# Reading the interface between a nanobody and a multidrug transporter

The starting design is a 117-residue nanobody that sits against helices and loops of a multidrug transporter from Bacillota. The target sequence may be just one domain of that protein.

Target: MQERGFTEKDWKLFRSKIADWQETYMDRLNKEYIELLSGEENPSDKFWSLEERIKKDKKKTGVRAEMSRSNLIYNIISLMNEGAICFEDLEEFSDQLKETVRLFIGR

Starting nanobody: QWQLVESGGGLVQAGGSLRLSCTASGFTLGDRLVGWYRQTAGNEREWVAFILSDGDSGYADSVKGRFTISRDNAKNTVYLQMNSLKPEDTAVYYCAALDPGYLDVSWGQGTPVTVSS

Modelled complex:
């Protein structure tokens, strides 16, 4: 018998937090892009390096998350793997969600 | 009921390589989170690596640079390539699979790995 790894409260909490998490993460990405563009490489090398970074980064959960209940735990694990959130960001979430996340992140 | 089966373990000399396999039957592994763990006698199970459904992966510091996790969805299998093996890597290796929407974690039965000095 399968049991969900989260509560309805967890889902509502995620929805309330995700936009701020993504804004903070994308602020960090933007600073990295500014650093890349400020380097001494050829202008064309910087242009194509930025395109490659954005192509990669736009697939990250911290930039664009699939907002469904069935993806809640995947999204949290992915955000943690990307460094967009840490375990302290999960303090308000249920114990069962936090225990599941710890199992797969090793922390 | 669905099963995970680990294989590929055995005896190898230090510095050698092994490739472990974790194959699922009764369910599709490709949309699941998969982790590798290991356990030595008298100790708690230690996380080794994980792979997400999109291929992103993470590693424990103790194996980073030596172990590689990968996924072959056509074979419904996740691999752990273990290079530059050390006697400290001796353990029973387990895989685990998680459907991202559920608490239910399925474990394999384990495959023993012995690295001789």
């Amino acid at each position: 018998m399968q049991e969900r790894g989260f509560t309805e409260k967890d889902w509502k909490l995620f929805r309330s937090k995700i936009a701020d998490w993504q804004e903070t993460y994308m602020d960090r990405l933007n600073k990295e892009y500014i650093e890349l563009l400020s380097g001494e490489e050829n202008p064309s090398d910087k242009f194509w390096s930025l395109e490659e970074r954005i192509k990669k980064d736009k697939k990250k959960t911290g930039v664009r998350a699939e907002m469904s209940r069935s993806n809640l735990i995947y999204n949290i694990i992915s955000l943690m793997n990307e460094g967009a959130i840490c375990f302290e960001d999960l303090e308000e979430f249920s114990d069962q969600l936090k225990e599941t996340v710890r199992l797969f992140i090793g922390r | 009921q669905w099963q995970l089966v680990e294989s590929g373990g055995g005896l190898v000399q230090a510095g050698g390589s092994l490739r472990l396999s974790c194959t699922a039957s009764g369910f599709t592994l490709g949309d699941r989170l998969v982790g590798w763990y290991r356990q030595t006698a008298g100790n708690e199970r230690e996380w080794v690596a994980f792979i997400l459904s999109d291929g992103d992966s993470g590693y424990a510091d103790s194996v980073k640079g030596r172990f590689t996790i990968s996924r072959d969805n056509a074979k419904n299998t996740v691999y752990l390539q273990m290079n530059s093996l050390k006697p400290e890597d001796t353990a029973v290796y387990y895989c685990a699979a998680l459907d991202p929407g559920y608490l239910d974690v399925s474990w394999g039965q384990g495959t023993p790995v012995t690295v001789s000095s």

All structures and binding effects here are computed predictions, so don't take them as experimental results. Numbering runs sequentially along each chain, without an antibody scheme.

The binder's L33, F50 and L98 cover a hydrophobic patch that includes target Y74, I77 and F104. Framework Y37 and W107 meet the target's L103, while the binder's own L103, in CDR3, lies against the target's N-terminal loop. Each design below mutates the incumbent, meaning the best design so far.

## CDR3 and the CDR2 flank

With Y102→F in CDR3, the predicted hold on the target is essentially unchanged. Tyrosine rests against target Q2 and R4, whereas phenylalanine makes a backbone hydrogen bond with target G5, apparently an even trade. The start remains the incumbent.

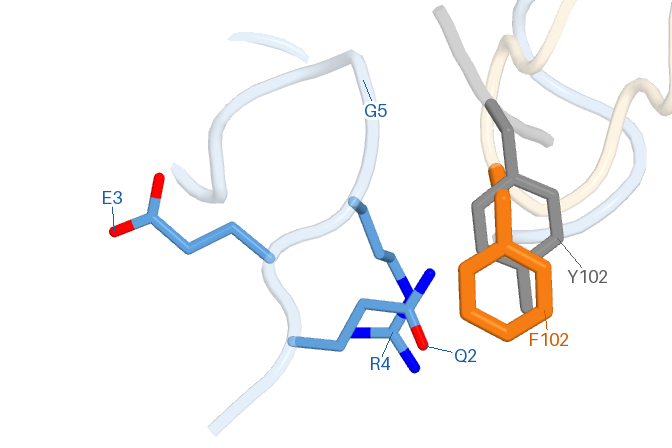
Y102→F near target Q2, R4 and G5, with the old side chain gray, the new one orange and target residues blue. The close-ups each come from a single predicted structure, whose polar contacts are dashed; the text follows the consensus of the predictions, so the two can differ.

Between the incumbent and the F50→M variant in CDR2, the better predicted binder is the variant. The ring touches target I77, N81 and I105, while methionine keeps only N81, and binder L103 gains target L97. A flexible side chain may let the interface settle more comfortably. M50 carries forward.

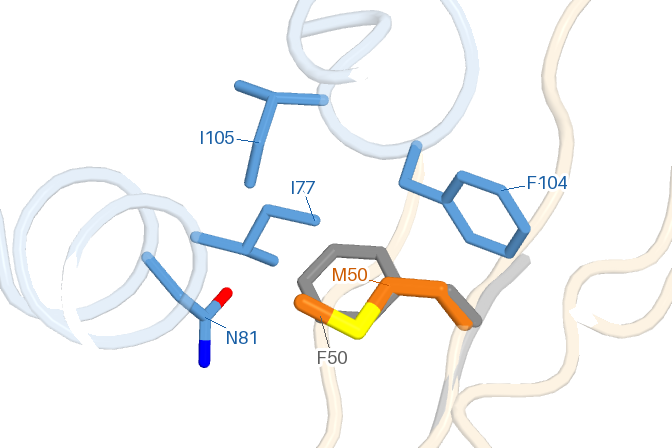
F50→M beside target I77, N81, F104 and I105.

The M50→S variant, set against the incumbent, is predicted to bind far more weakly. It has no reliable pose to inspect, but serine is probably too short and polar to fill methionine's place beside target N81. M50 stays.

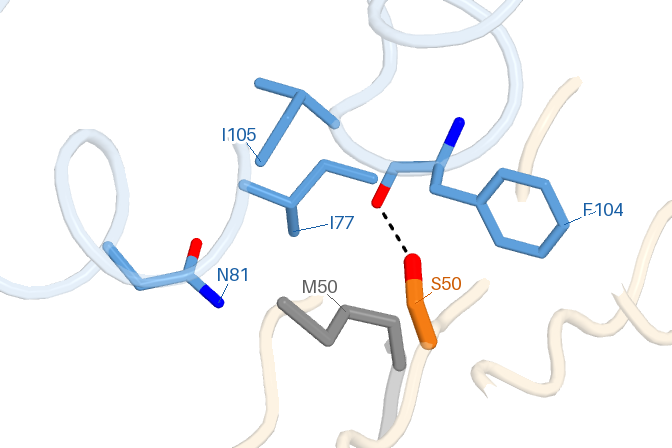
M50→S with target I77, N81, F104 and I105.

With V34→I, G58→A and Y102→H, one in each CDR, the modelled grip stays about the same. Binder positions 34 and 58 still only graze target F104 and N81, respectively. Histidine keeps the contact with target R4 and hydrogen-bonds to the target's E3 backbone, but binder S57 loses its bond to target N81. None is kept.

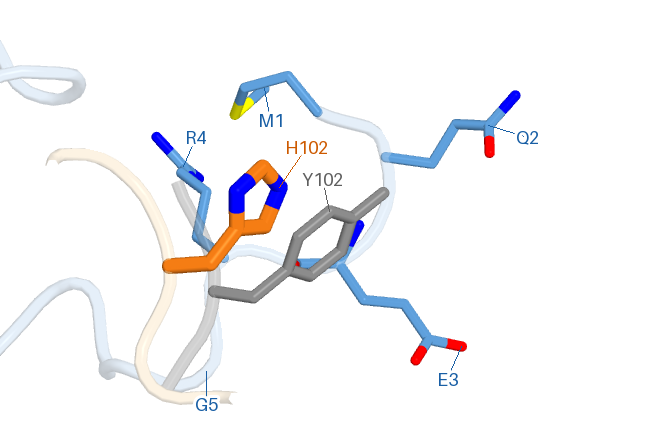
Y102→H beside target Q2, E3 and R4.

## The hydrophobic patch and its borders

Of the incumbent and the L98→F variant in CDR3, the incumbent is expected to bind better. Leucine lies against target T100 and F104; phenylalanine keeps F104 but exchanges T100 for I73. Binder Y102 also leaves target R4, suggesting that the bulkier ring displaces the loop.

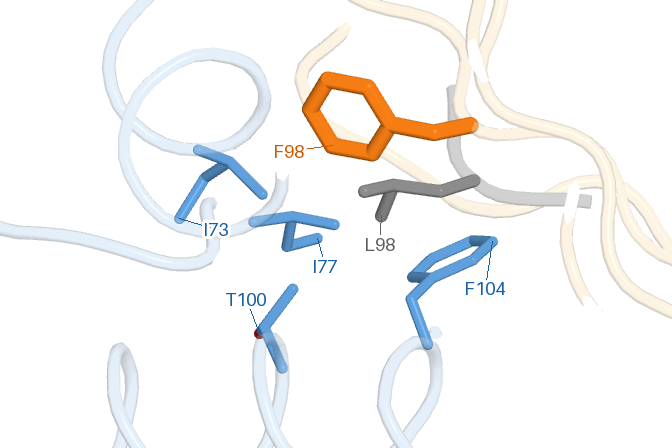
L98→F among target I73, I77, T100 and F104.

The design combining L33→N in CDR1, M50→F and L103→F is a far weaker predicted binder than the incumbent, and is dropped. No dependable pose emerges. In the incumbent, L33 covers target I77 and F104, M50 meets target N81, and L103 sits among target G5, I73, Q96, L97 and T100. This design alone cannot tell us which change matters.

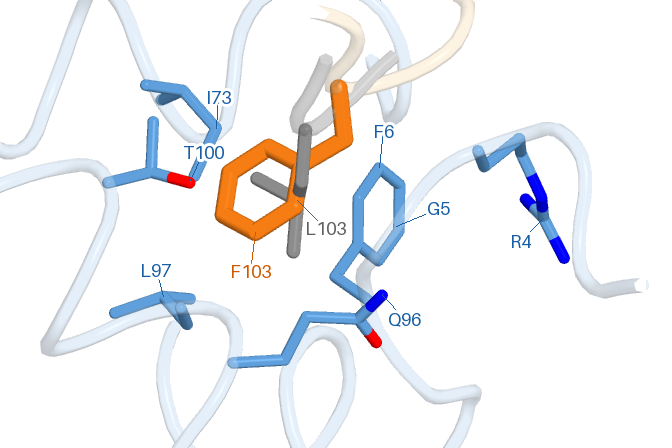
L103→F among target G5, I73, Q96, L97 and T100.

With G101→L in CDR3, the computed hold tightens. Glycine hardly reaches the target, whereas leucine leans on target R4 and F6 and forms a backbone hydrogen bond with G5. The added nonpolar surface plausibly helps secure that N-terminal loop. L101 joins M50 in the incumbent.

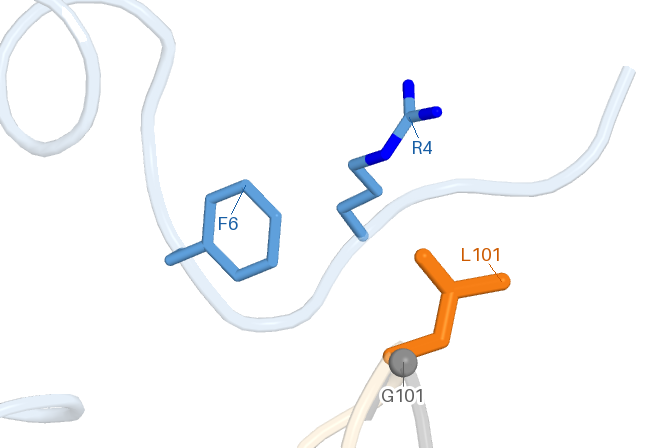
G101→L beside target R4 and F6.

Given the incumbent and the G58→Y variant in CDR2, the prediction favors the incumbent. Tyrosine turns a glancing contact with target N81 into real packing, but binder S57 and W47 lose their hydrogen bonds to target N81 and F104, respectively. Those losses may outweigh the extra surface.

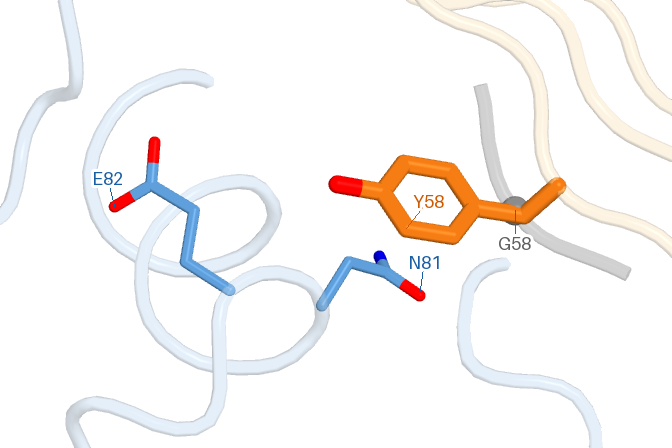
G58→Y beside target N81 and E82.

Set against the incumbent, the design with S57→T, L101→Y and L103→D is predicted to bind far more weakly. T57 preserves the backbone bond to target N81. Y101 meets target S70 but gives up leucine's contacts with the N-terminal loop, and D103 touches only target R4 and G5, abandoning the helices. Charge probably suits that largely nonpolar pocket poorly, though the mutations aren't separated. All are discarded.

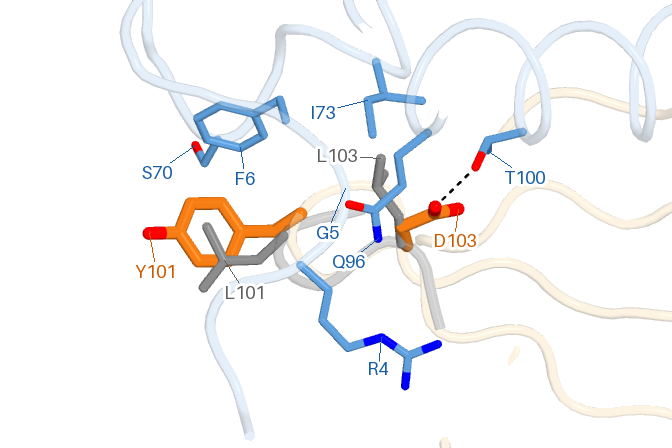
L103→D and L101→Y near target R4, G5, F6, S70 and I73.

With L33→W, Y102→S and V105→P, the expected hold loosens sharply, and the incumbent stands. The variant cannot be placed with confidence. Tryptophan might crowd target Y74, I77 and F104, serine might lose target Q2 and E3, or proline might distort CDR3 where valine meets target L103.

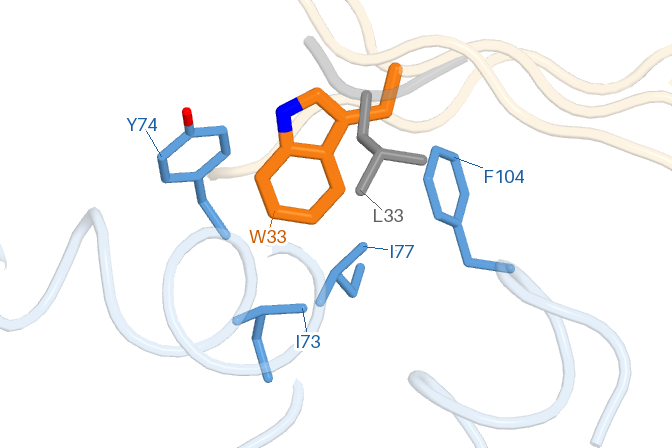
L33→W with target I73, Y74, I77 and F104.

Of the incumbent and the L98→T variant, the incumbent is by far the better predicted binder. Leucine spans target I73, T100 and F104. The variant lacks a trustworthy pose, but the shorter, more polar threonine presumably cannot cover that surface.

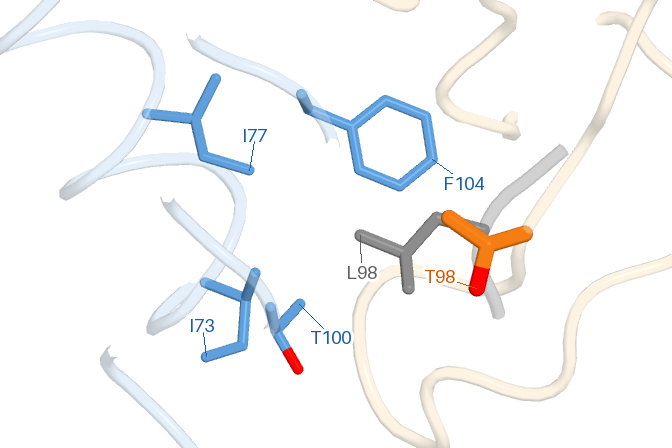
L98→T among target I73, I77, T100 and F104.

## CDR3 between the N-terminal loop and the helices

The design with L101→I, Y102→S and L103→F is a stronger predicted binder than the incumbent. I101 keeps the backbone bond to target G5 while shifting from R4 and F6 to S70. S102 retains target Q2, loses E3 and adds its own backbone bond to G5. F103 keeps leucine's partners and also reaches target L97. Fuller pocket filling and backbone pairing may both help, but no single mutation can take the credit. All three carry forward.

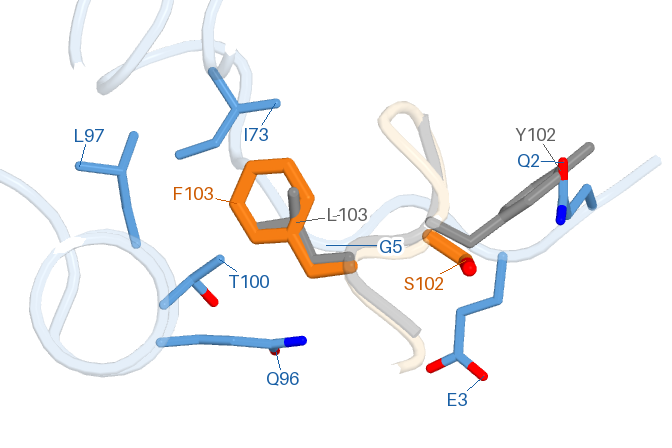
L103→F and Y102→S with target Q2, G5, I73, Q96, L97 and T100.

With D99→Y, the modelled grip loosens greatly. Aspartate hydrogen-bonds to target Q2, while tyrosine finds no lasting partner. Binder S102 also loses target Q2, and binder F103 loses target T100, so the small polar residue may help organize the loop. D99 stays.

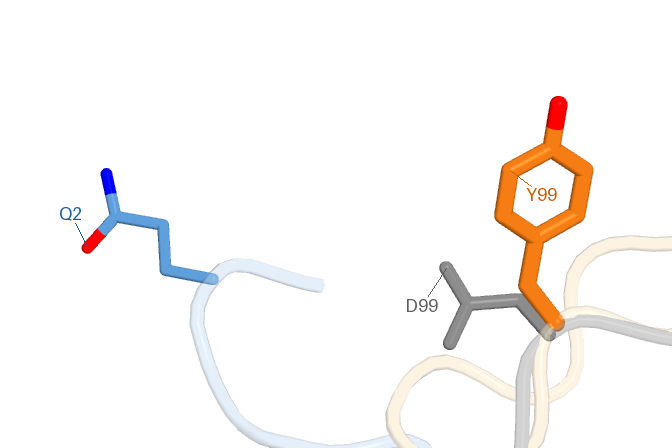
D99→Y beside target Q2.

Between the incumbent and the F103→H variant, the incumbent is expected to bind far better. Histidine hydrogen-bonds to the backbones of target R4 and S70 but loses G5, Q96, L97 and T100. New polar bonds seem a poor substitute for a hydrophobic ring seated in this pocket.

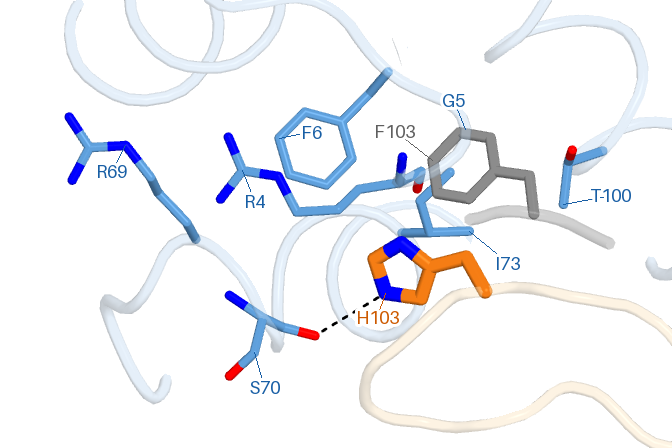
F103→H near target R4, F6, S70, I73 and T100.

## Contacts along the helical face

The L33→N variant, compared with the incumbent, is a far weaker predicted binder and is dropped. Leucine covers target Y74, I77 and F104; asparagine yields no credible pose, probably because its amide suits that greasy surface poorly. This mutation could also account for the earlier combination containing it.

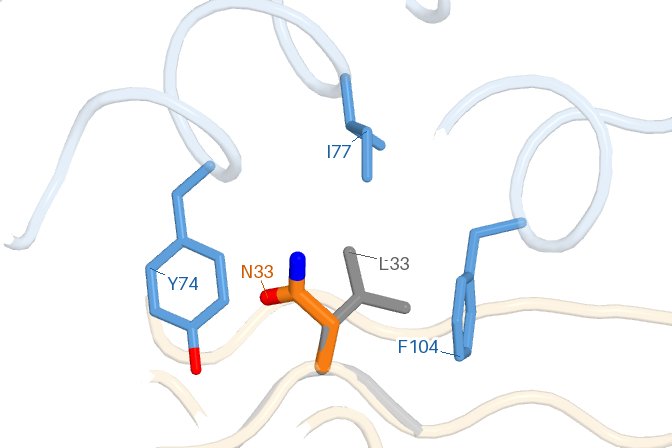
L33→N laid onto the incumbent's pose, beside target Y74, I77 and F104.

With S57→T in CDR2, the predicted hold barely changes. Both residues bond to target N81 through their backbone, which may explain why an extra methyl group matters little. S57 is retained.

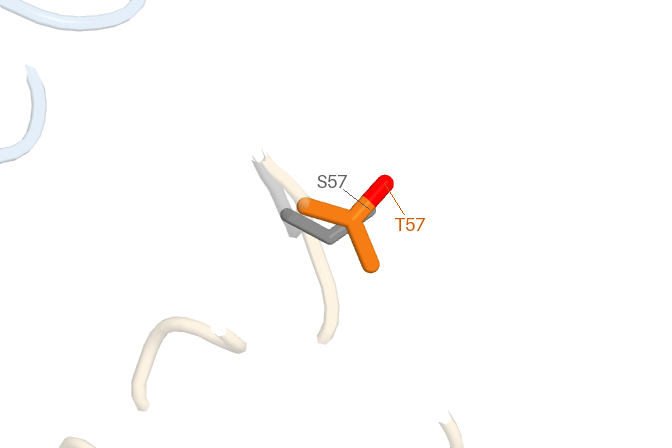
S57→T, with no target residue near enough to be drawn.

Of the incumbent and the I101→D variant, the better computed binder is the incumbent. Aspartate preserves the backbone bond to target G5 but loses the packing against S70, and binder S102 slips off target Q2. A nonpolar side chain here appears to add something beyond the backbone bond.

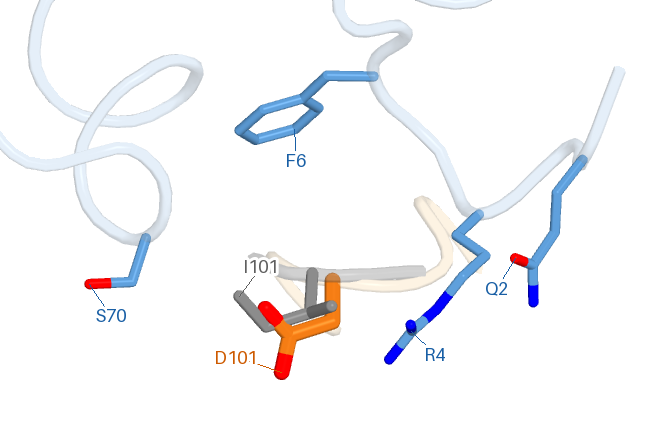
I101→D with target Q2, R4, F6 and S70.

The L98→D variant, set against the incumbent, is predicted to bind far more weakly and is not kept. No convincing pose is found. Replacing leucine against target I73, T100 and F104 would likely bury a charge with nothing to balance it.

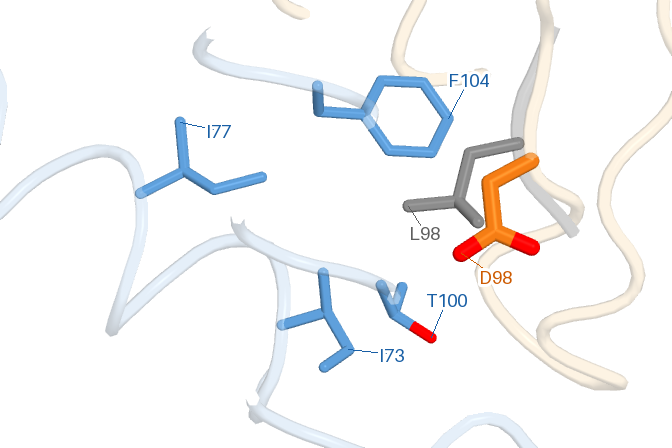
L98→D among target I73, I77, T100 and F104.

## The interface as a whole

The best design overall carries F50→M, G101→I, Y102→S and L103→F. It is predicted to bind far better than the start, with moderate confidence in the modelled interface.

Best design: QWQLVESGGGLVQAGGSLRLSCTASGFTLGDRLVGWYRQTAGNEREWVAMILSDGDSGYADSVKGRFTISRDNAKNTVYLQMNSLKPEDTAVYYCAALDPISFDVSWGQGTPVTVSS

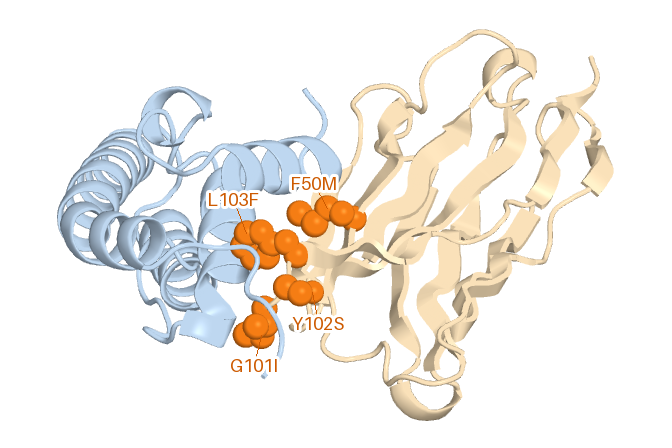
The whole final complex, with the target pale blue, the binder pale orange and side chains that differ from the start as orange spheres.

The predictions favor leucine at binder positions 33 and 98, covering the target's hydrophobic patch around F104. In CDR3, they favor aspartate at 99 to engage target Q2, an aliphatic residue at 101, and a hydrophobic residue at 103 to fill the pocket by target I73 and L97. The best combination is I101, S102 and F103, with the binder's backbone paired to target G5. In CDR2, methionine at 50 does better than phenylalanine or serine.

Binder positions 57 and 102 appear tolerant of conservative changes. The predictions argue against polar or charged residues at binder positions 33, 98, 101 and 103, and against the aromatic replacements at 58, 98 and 99.